The starting design was a nanobody of 116 residues, modelled against a patch of helices and loops on a bacterial SnoaL-like domain-containing protein. All structures and binding effects described here were computed rather than measured.

Target sequence: MPSHSRDLVQHAWKEFASHDADRIAAVFTEDAEWLAPPGNATALALDCPSHLIGRQAIARFLAEDFPRLFVRDVTVTFHGFHADGDRVVVEETMTATLADGKHYANDYCLVFHLRDGLIHRVREYLDTARGHHMIFGSTA

Starting nanobody: QLQLVESGGGLVQAGGSLRLSCTASGSTNTMGWFRQGPGKEREFVAVISLTYGTTYYVDSVKGRFTISRDNAKNTLYLQMNSLKSEDTAVYYCAAIAFGGAFFDYWGKGTRVTVSS

In silico complex, binder last:
């Protein structure tokens, strides 16, 4: 059963990349929450909350808001999927081209909590200082 | 076209305080303050979300600077306390337009000089 949780999160990640709000919403519980660091640069740039409440809010962010900042060449390199019961820890590096043409790269650790075969909570951790530098900093 | 006008810069002794203001001519989302010191690249100072009030500060100003806004006056503020000589810079107001994701709008700047 632990490897099933890993497979569920791996599938969900493909749906995140779809830019289809209905497909994205379908992998979350109705009351799911996504907790990103307060004051993170992505949320500030997009004028979005860092704490998303409900699957529709999460789906809207991933399908509509995220692509406004990370406009192309979005690539996620996975370094680990670590499952223990209904928890899955994902280590990854995301690279992308920002809306202003700058290159973005950052390292993330996400903790997924599953409930009834769906994602109930995501806790996102990242280097917030690098995020602010890359998104708000001067062009090189 | 959105215009941003800064004010409140000046000469102040180290340890002193200044309050910068920036009036926007139209709707914005996130606004922020940047600065450019002599011979340096422009750097991020502080940013505030319009909708949520969430703030973020560069480490060098945490605890000394406070960003805020007055929605009724469409005005952004930067309260700068405990000023240091390294805070000497031209300070720029910047804004992300509604629906945007990038600081496309910039004021002309206001000069802050911190003397020893």
């Amino acid at each position: 059963m632990p490897s099933h949780s890993r497979d569920l999160v791996q599938h969900a990640w493909k749906e995140f990349a779809s830019h289809d709000a209905d497909r994205i919403a379908a992998v979350f519980t109705e009351d799911a929450e996504w907790l990103a660091p307060p004051g993170n640069a992505t949320a500030l740039a997009l004028d979005c909350p860092s704490h998303l409440i409900g699957r529709q809010a999460i789906a809207r962010f991933l399908a509509e808001d995220f692509p406004r900042l990370f406009v192309r060449d979005v690539t996620v390199t996975f370094h680990g999927f670590h499952a223990d019961g209904d928890r899955v820890v994902v280590e990854e590096t995301m690279t992308a081209t920002l809306a202003d043409g700058k290159h973005y790269a950052n390292d993330y650790c996400l903790v997924f909590h599953l409930r009834d075969g769906l994602i109930h909570r995501v806790r996102e951790y990242l280097d917030t200082a690098r995020g602010h530098h890359m998104i708000f900093g001067s062009t090189a | 076209q959105l215009q941003l006008v800064e004010s409140g810069g000046g000469l102040v002794q180290a340890g002193g305080s200044l309050r910068l203001s920036c009036t926007a001519s139209g709707s914005t989302n996130t606004m922020g303050w940047f600065r450019q010191g002599p011979g340096k690249e422009r750097e991020f100072v502080a940013v505030i979300s319009l909708t949520y009030g969430t703030t973020y500060y560069v480490d060098s100003v945490k605890g000394r600077f406070t960003i805020s806004r007055d929605n009724a006056k469409n005005t952004l503020y930067l309260q700068m306390n405990s000023l240091k000589s390294e805070d000497t810079a031209v300070y720029y107001c910047a804004a992300i337009a509604f629906g945007g994701a990038f600081f496309d709008y910039w004021g002309k700047g206001t000069r802050v000089t911190v003397s020893s």

Residues are numbered sequentially along each chain, without an antibody numbering scheme. The nanobody's N29, S49, T51 and Y52 gathered around D47 in a target loop, while its T30, V47, T54 and I96 rested on the neighboring helical residues L44 and A45. On another helix, target H132 met binder Y56, and target F136 met binder F44 and F103. Binder residues G99 to F102 reached target R68, L69 and D100, and a backbone hydrogen bond joined binder R42 to target S138.

## Design 1: T51->M

Binder T51, which held target D47 through backbone and side-chain hydrogen bonds, was replaced by methionine. The change was predicted to weaken binding greatly, and the starting design remained the current lead. The variant could not be placed reliably on the target. Methionine has no hydroxyl to offer a carboxylate, and its length probably added crowding.

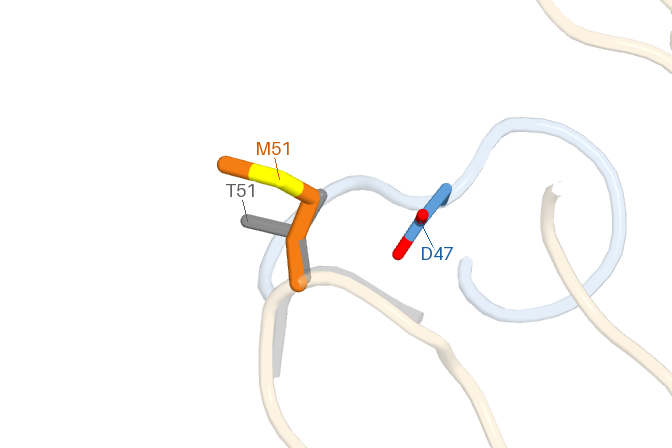
Binder T51->M is shown beside target D47, with the old side chain in gray, the new one in orange and the target in blue. Dashes in these pictures mark polar contacts in a single prediction; some don't hold up in repeat predictions, and the text doesn't count them.

## Design 2: L50->R and T51->S

This design paired L50->R, at a binder leucine that only grazed target D47, with T51->S, at the threonine hydrogen-bonded to it. The calculation favored the pair, which gave a new current lead. R50 gained a backbone hydrogen bond to D47, and S51 preserved the bonding of threonine. A positive charge near the aspartate or a slimmer hydroxyl-bearing residue may have helped, but neither replacement was tried alone.

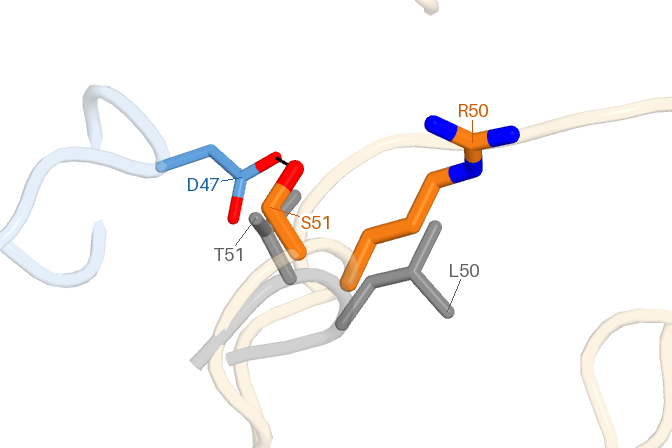
Binder L50->R and T51->S are shown with target D47.

## Design 3: V47->G and Y52->W

Binder V47 lay against target L44, and binder Y52 covered target D47, C48 and P49. Together, V47->G and Y52->W were predicted to be harmful, and both were dropped. G47 scarcely reached L44, and W52 kept C48 and P49 but left D47, although binder F102 picked up target L69. Reduced nonpolar cover for L44 is a plausible cause, though the larger ring may share the blame.

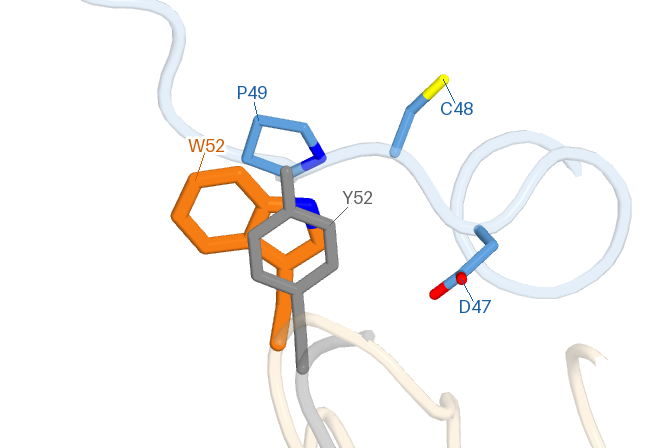
Binder Y52->W is shown against target D47, C48 and P49.

## Design 4: S51->P

Proline took the place of binder S51, a hydrogen-bond partner of target D47. The calculation strongly disfavored this design, so serine stayed. No dependable binding arrangement emerged. Proline lacks both a hydroxyl and a backbone amide hydrogen, so it probably could not engage the aspartate, and its ring may also have distorted the loop.

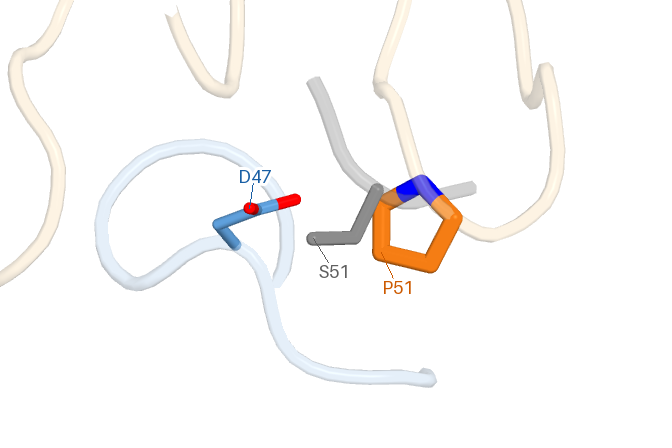
Binder S51->P is shown next to target D47.

## Design 5: T30->I

Binder T30 leaned on target L44 and formed a hydrogen bond to its backbone. Replacing it with isoleucine was predicted to be very harmful, and the current lead stood. The model left the nanobody's position uncertain. Isoleucine branches as threonine does but is larger and has no hydroxyl, which suggests that the hydrogen bond, the small size or both mattered.

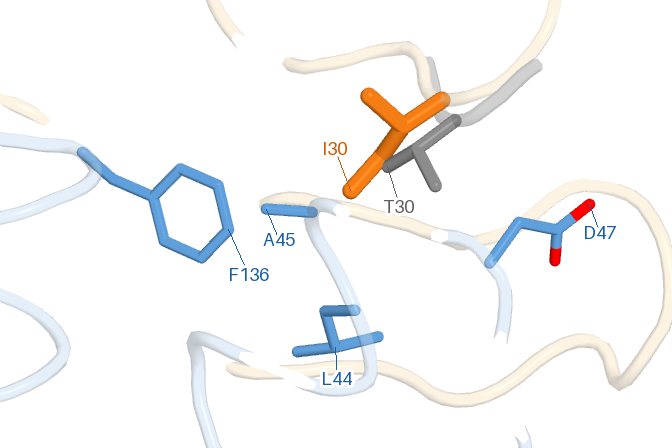
Binder T30->I is shown among target L44, A45, D47 and F136.

## Design 6: N29->S

The replacement N29->S shortened a binder side chain that rested against target D47. It was predicted to strengthen binding and was carried into the current lead. S29 made only glancing contact with D47, so the contacts do not explain the gain. Possibly the smaller residue left more room for the aspartate's other partners.

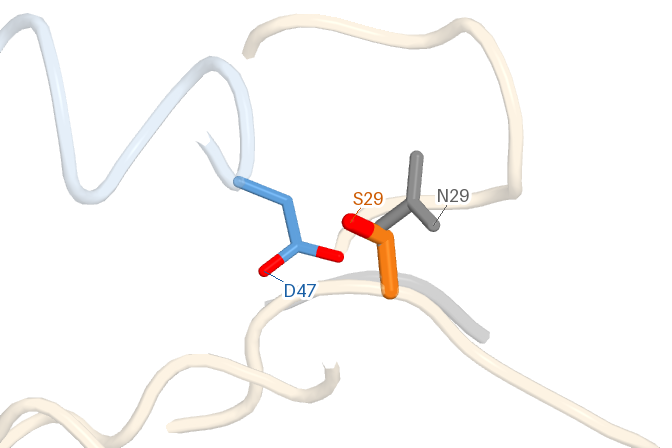
Binder N29->S is shown near target D47.

## Design 7: T54->S

Binder T54 sat against target L44, and T54->S removed its methyl group. Predicted binding was essentially unchanged, and threonine was retained. Serine hardly touched L44, which suggests that this particular contact with the leucine contributed little.

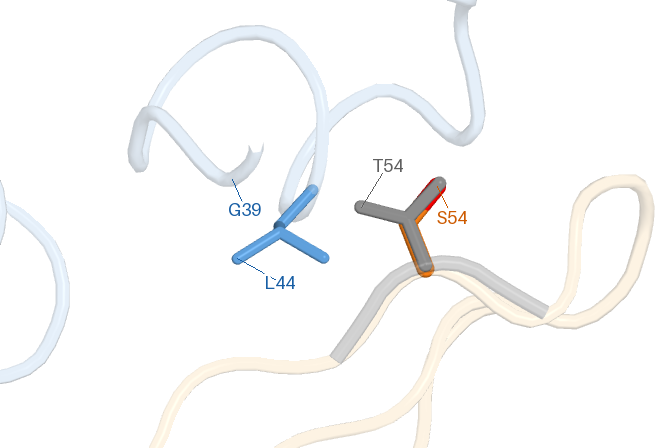
Binder T54->S is shown with target G39 and L44.

## Design 8: F103->Y

The replacement F103->Y added a hydroxyl to the binder ring that met target F136. A large loss of binding was predicted, and the design was set aside. Y103 still lay against F136, but binder V47 lost its contact with target L44. The hydroxyl may have been costly to bury in nonpolar surroundings, or may have shifted the nearby packing.

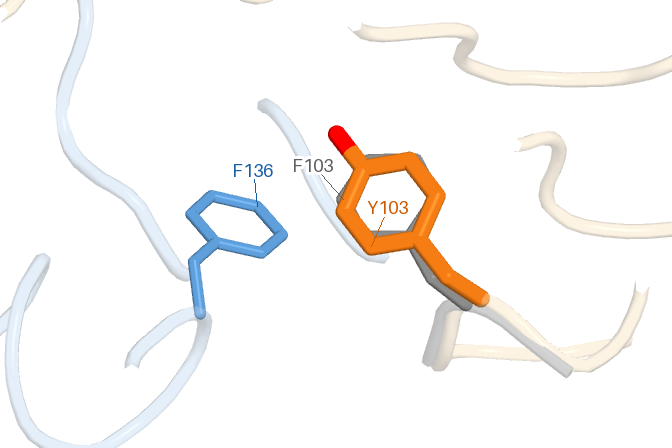
Binder F103->Y is shown beside target F136.

## Design 9: R50->Y and I96->D

Binder R50, with its backbone hydrogen bond to target D47, became tyrosine, while binder I96, in contact with target A45, became aspartate. The combination was heavily disfavored by the calculation and went no further. Y50 kept the backbone bond, but D96 made little contact with A45. Binder T30 also lost its packing against target L44, as did binder F102 against target A99. A charge at a nonpolar contact seems the likelier culprit, although the two effects were not separated.

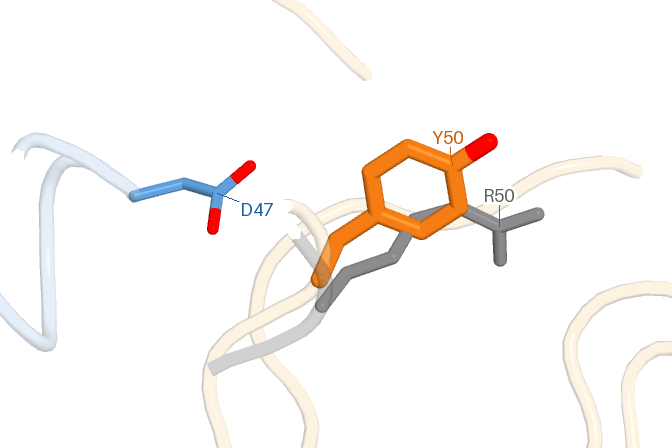
Binder R50->Y is shown with target D47.

## Design 10: F102->V

Binder F102 lay across the target loop residues A99 and D100. Exchanging it for valine was predicted to be helpful, and this design became the current lead. V102 touched the same residues, so the contacts give no clear reason. A compact side chain may have fitted against the loop more easily than the ring did.

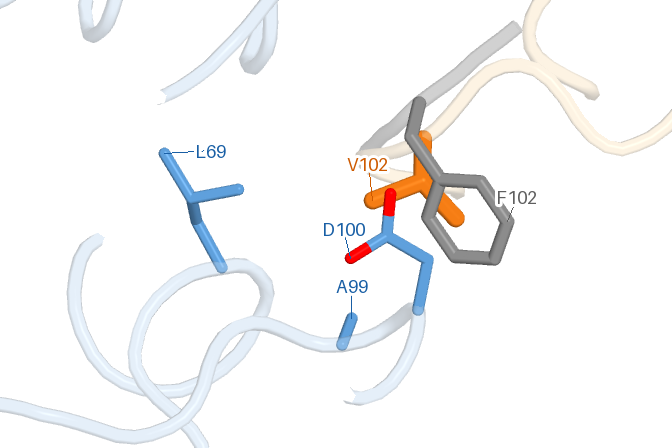
Binder F102->V is shown among target L69, A99 and D100.

## Design 11: G99->Q

Glutamine replaced binder G99, whose backbone was hydrogen-bonded to target R68. The replacement was predicted to be harmless but offered no advantage, and it was not adopted. Q99 made the same bond, presumably because a main-chain interaction needed no particular side chain here.

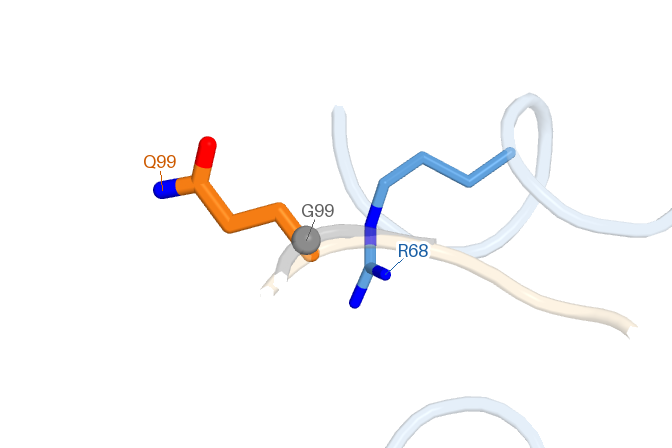
Binder G99->Q is shown next to target R68.

## Design 12: G99->R

The replacement G99->R put a positive charge on the same binder residue, the backbone partner of target R68. The calculation was indifferent, and the current lead kept glycine. The backbone bond survived even though the two arginines lay close together. Their flexibility, or screening by solvent, may have softened the repulsion.

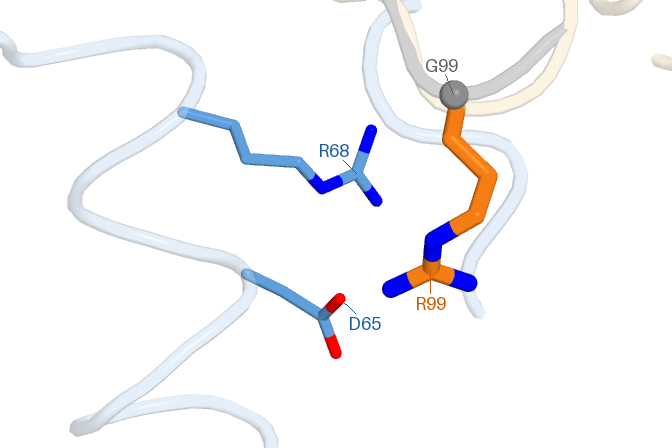
Binder G99->R is shown with target D65 and R68.

## Design 13: G99->D

With G99->D, the binder position bonded to target R68 received a negative charge. Predicted binding again stayed about level, and the current lead was unchanged. D99 kept the backbone bond without adding a salt bridge. The similar results for neutral, positive and negative side chains suggest that this position worked through its main chain.

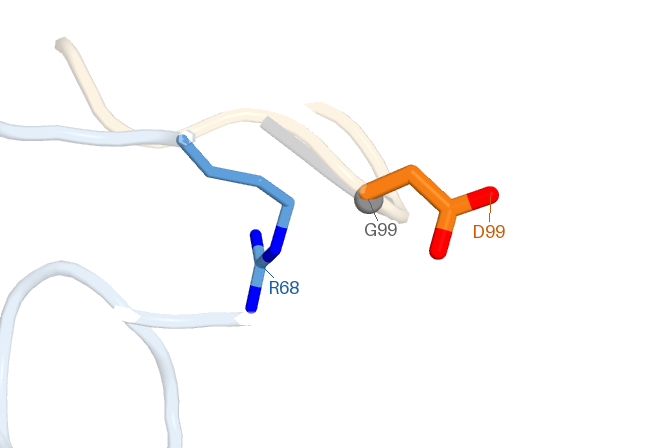
Binder G99->D is shown near target R68.

## Design 14: F103->Y alongside V102

Binder F103, still in contact with target F136, was again replaced by tyrosine, this time with valine as its neighbor. The change was predicted to weaken binding, though less severely than in design 8, and phenylalanine stayed. Y103 remained against F136, and no other contact was lost. The earlier loss at binder V47 was therefore unlikely to be the whole explanation, and the hydroxyl itself probably suited this site poorly.

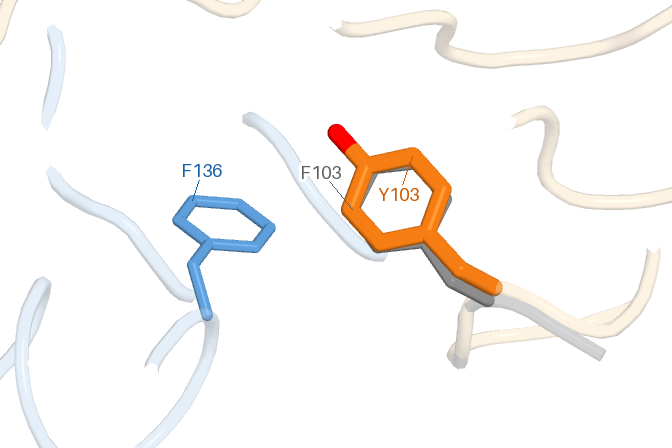
Binder F103->Y is shown against target F136.

## Design 15: S51->H and I96->L

Histidine replaced binder S51, hydrogen-bonded to target D47, and leucine replaced binder I96, which rested on target A45. The pair was predicted to weaken binding sharply and was discarded. H51 kept the hydrogen bonds and also pressed against D47, L96 still met A45, and binder S29 gained a bond to D47. However, binder Y52 lost contact with D47, and binder A101 with target R68. The bulk of histidine or the different branching of leucine may have strained the fit, but the contacts do not account for so large a penalty.

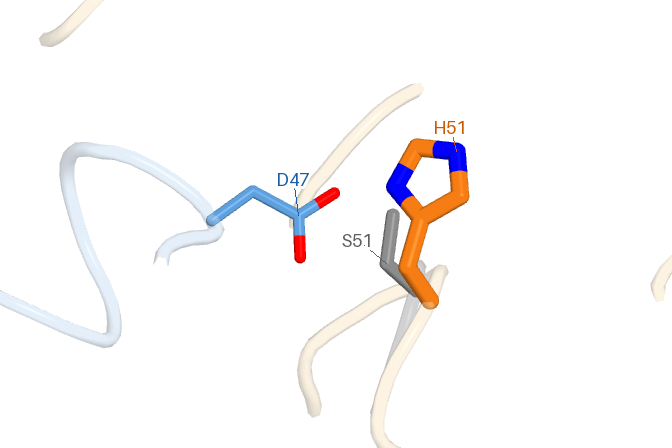
Binder S51->H is shown beside target D47.

## Design 16: S49->A

In the current lead, binder S49 only brushed target L44 and D47. Removing its hydroxyl through S49->A was predicted to be neutral, and serine was kept. A49 made similarly faint contact, while binder Y52 lost its packing on target D47 and C48. Neither the hydroxyl nor those tyrosine contacts appeared essential in this setting.

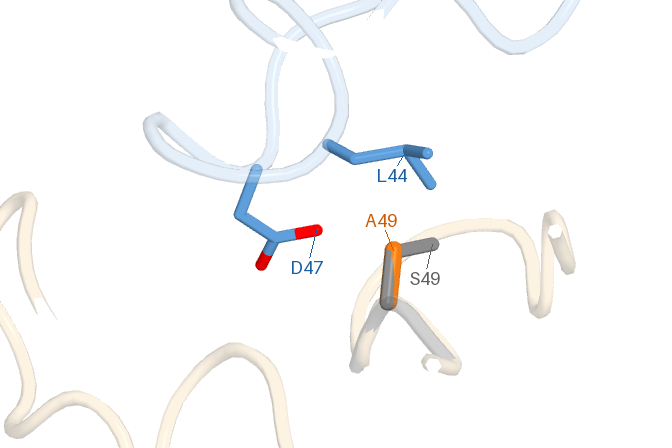
Binder S49->A is shown with target L44 and D47.

## Design 17: S49->Y and Y52->M

The replacement S49->Y enlarged the binder residue lightly touching target L44 and D47, while Y52->M removed the ring lying over target D47, C48 and P49. The calculation disfavored the design by a wide margin, and neither change was kept. It yielded no trustworthy placement on the target. Tyrosine may have been too large for position 49, though loss of the ring at 52 could also have contributed.

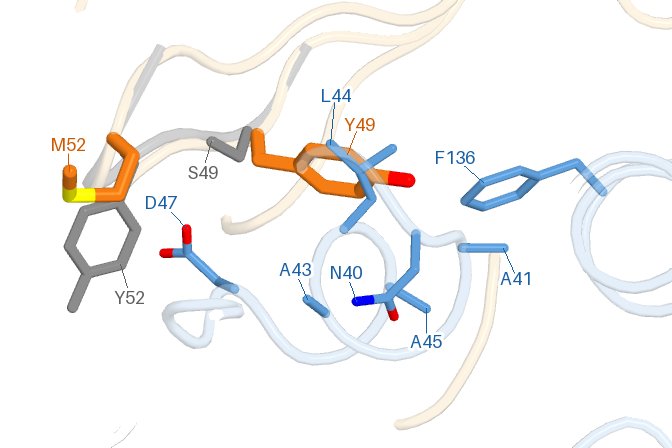
Binder S49->Y and Y52->M are laid onto the earlier design's pose, with target residues including L44, A45, D47 and F136.

## What the target favored

Design 10 ranked best overall and was predicted to bind far more favorably than the starting design. It carried N29->S, L50->R, T51->S and F102->V, and its interface was modelled with confidence.

Final nanobody: QLQLVESGGGLVQAGGSLRLSCTASGSTSTMGWFRQGPGKEREFVAVISRSYGTTYYVDSVKGRFTISRDNAKNTLYLQMNSLKSEDTAVYYCAAIAFGGAVFDYWGKGTRVTVSS

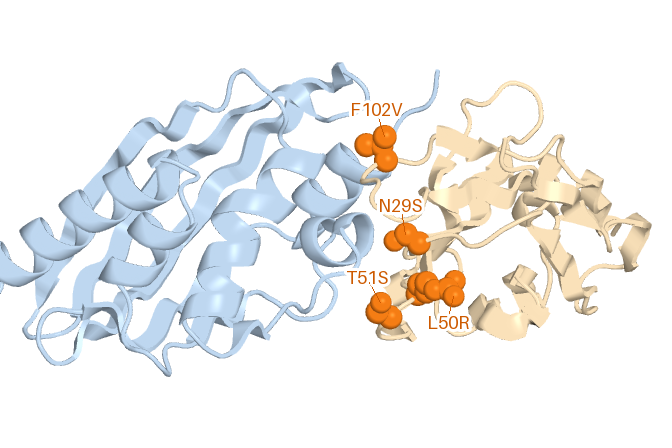
The whole final complex is shown with the target in pale blue, the binder in pale orange and the side chains that differ from the start as orange spheres.

Around target D47, the predictions favored compact polar residues: serine at binder position 29, and a small hydrogen-bond donor at 51, best seen as serine paired with R50. Around target L44 and A45, they favored threonine at binder position 30, which could both pack and bond to the backbone. The nonpolar binder residues V47 and I96 lay on that same helix, and the aromatic Y52 covered the adjoining loop, although support for these three came only from paired replacements.

Against target F136, the calculation preferred phenylalanine to tyrosine at binder position 103, and against target A99 and D100 it preferred valine to phenylalanine at 102. Binder F44, Y56, G100 and A101 completed the interface but were never varied. Binder position 99 tolerated either charge, 54 accepted serine, and 49 accepted alanine.

The predictions argued against methionine or proline at binder position 51, isoleucine at 30 and an added hydroxyl at 103. With less certainty, because the changes came in pairs, they also argued against bulk at 49, histidine at 51, glycine at 47 and aspartate or leucine at 96.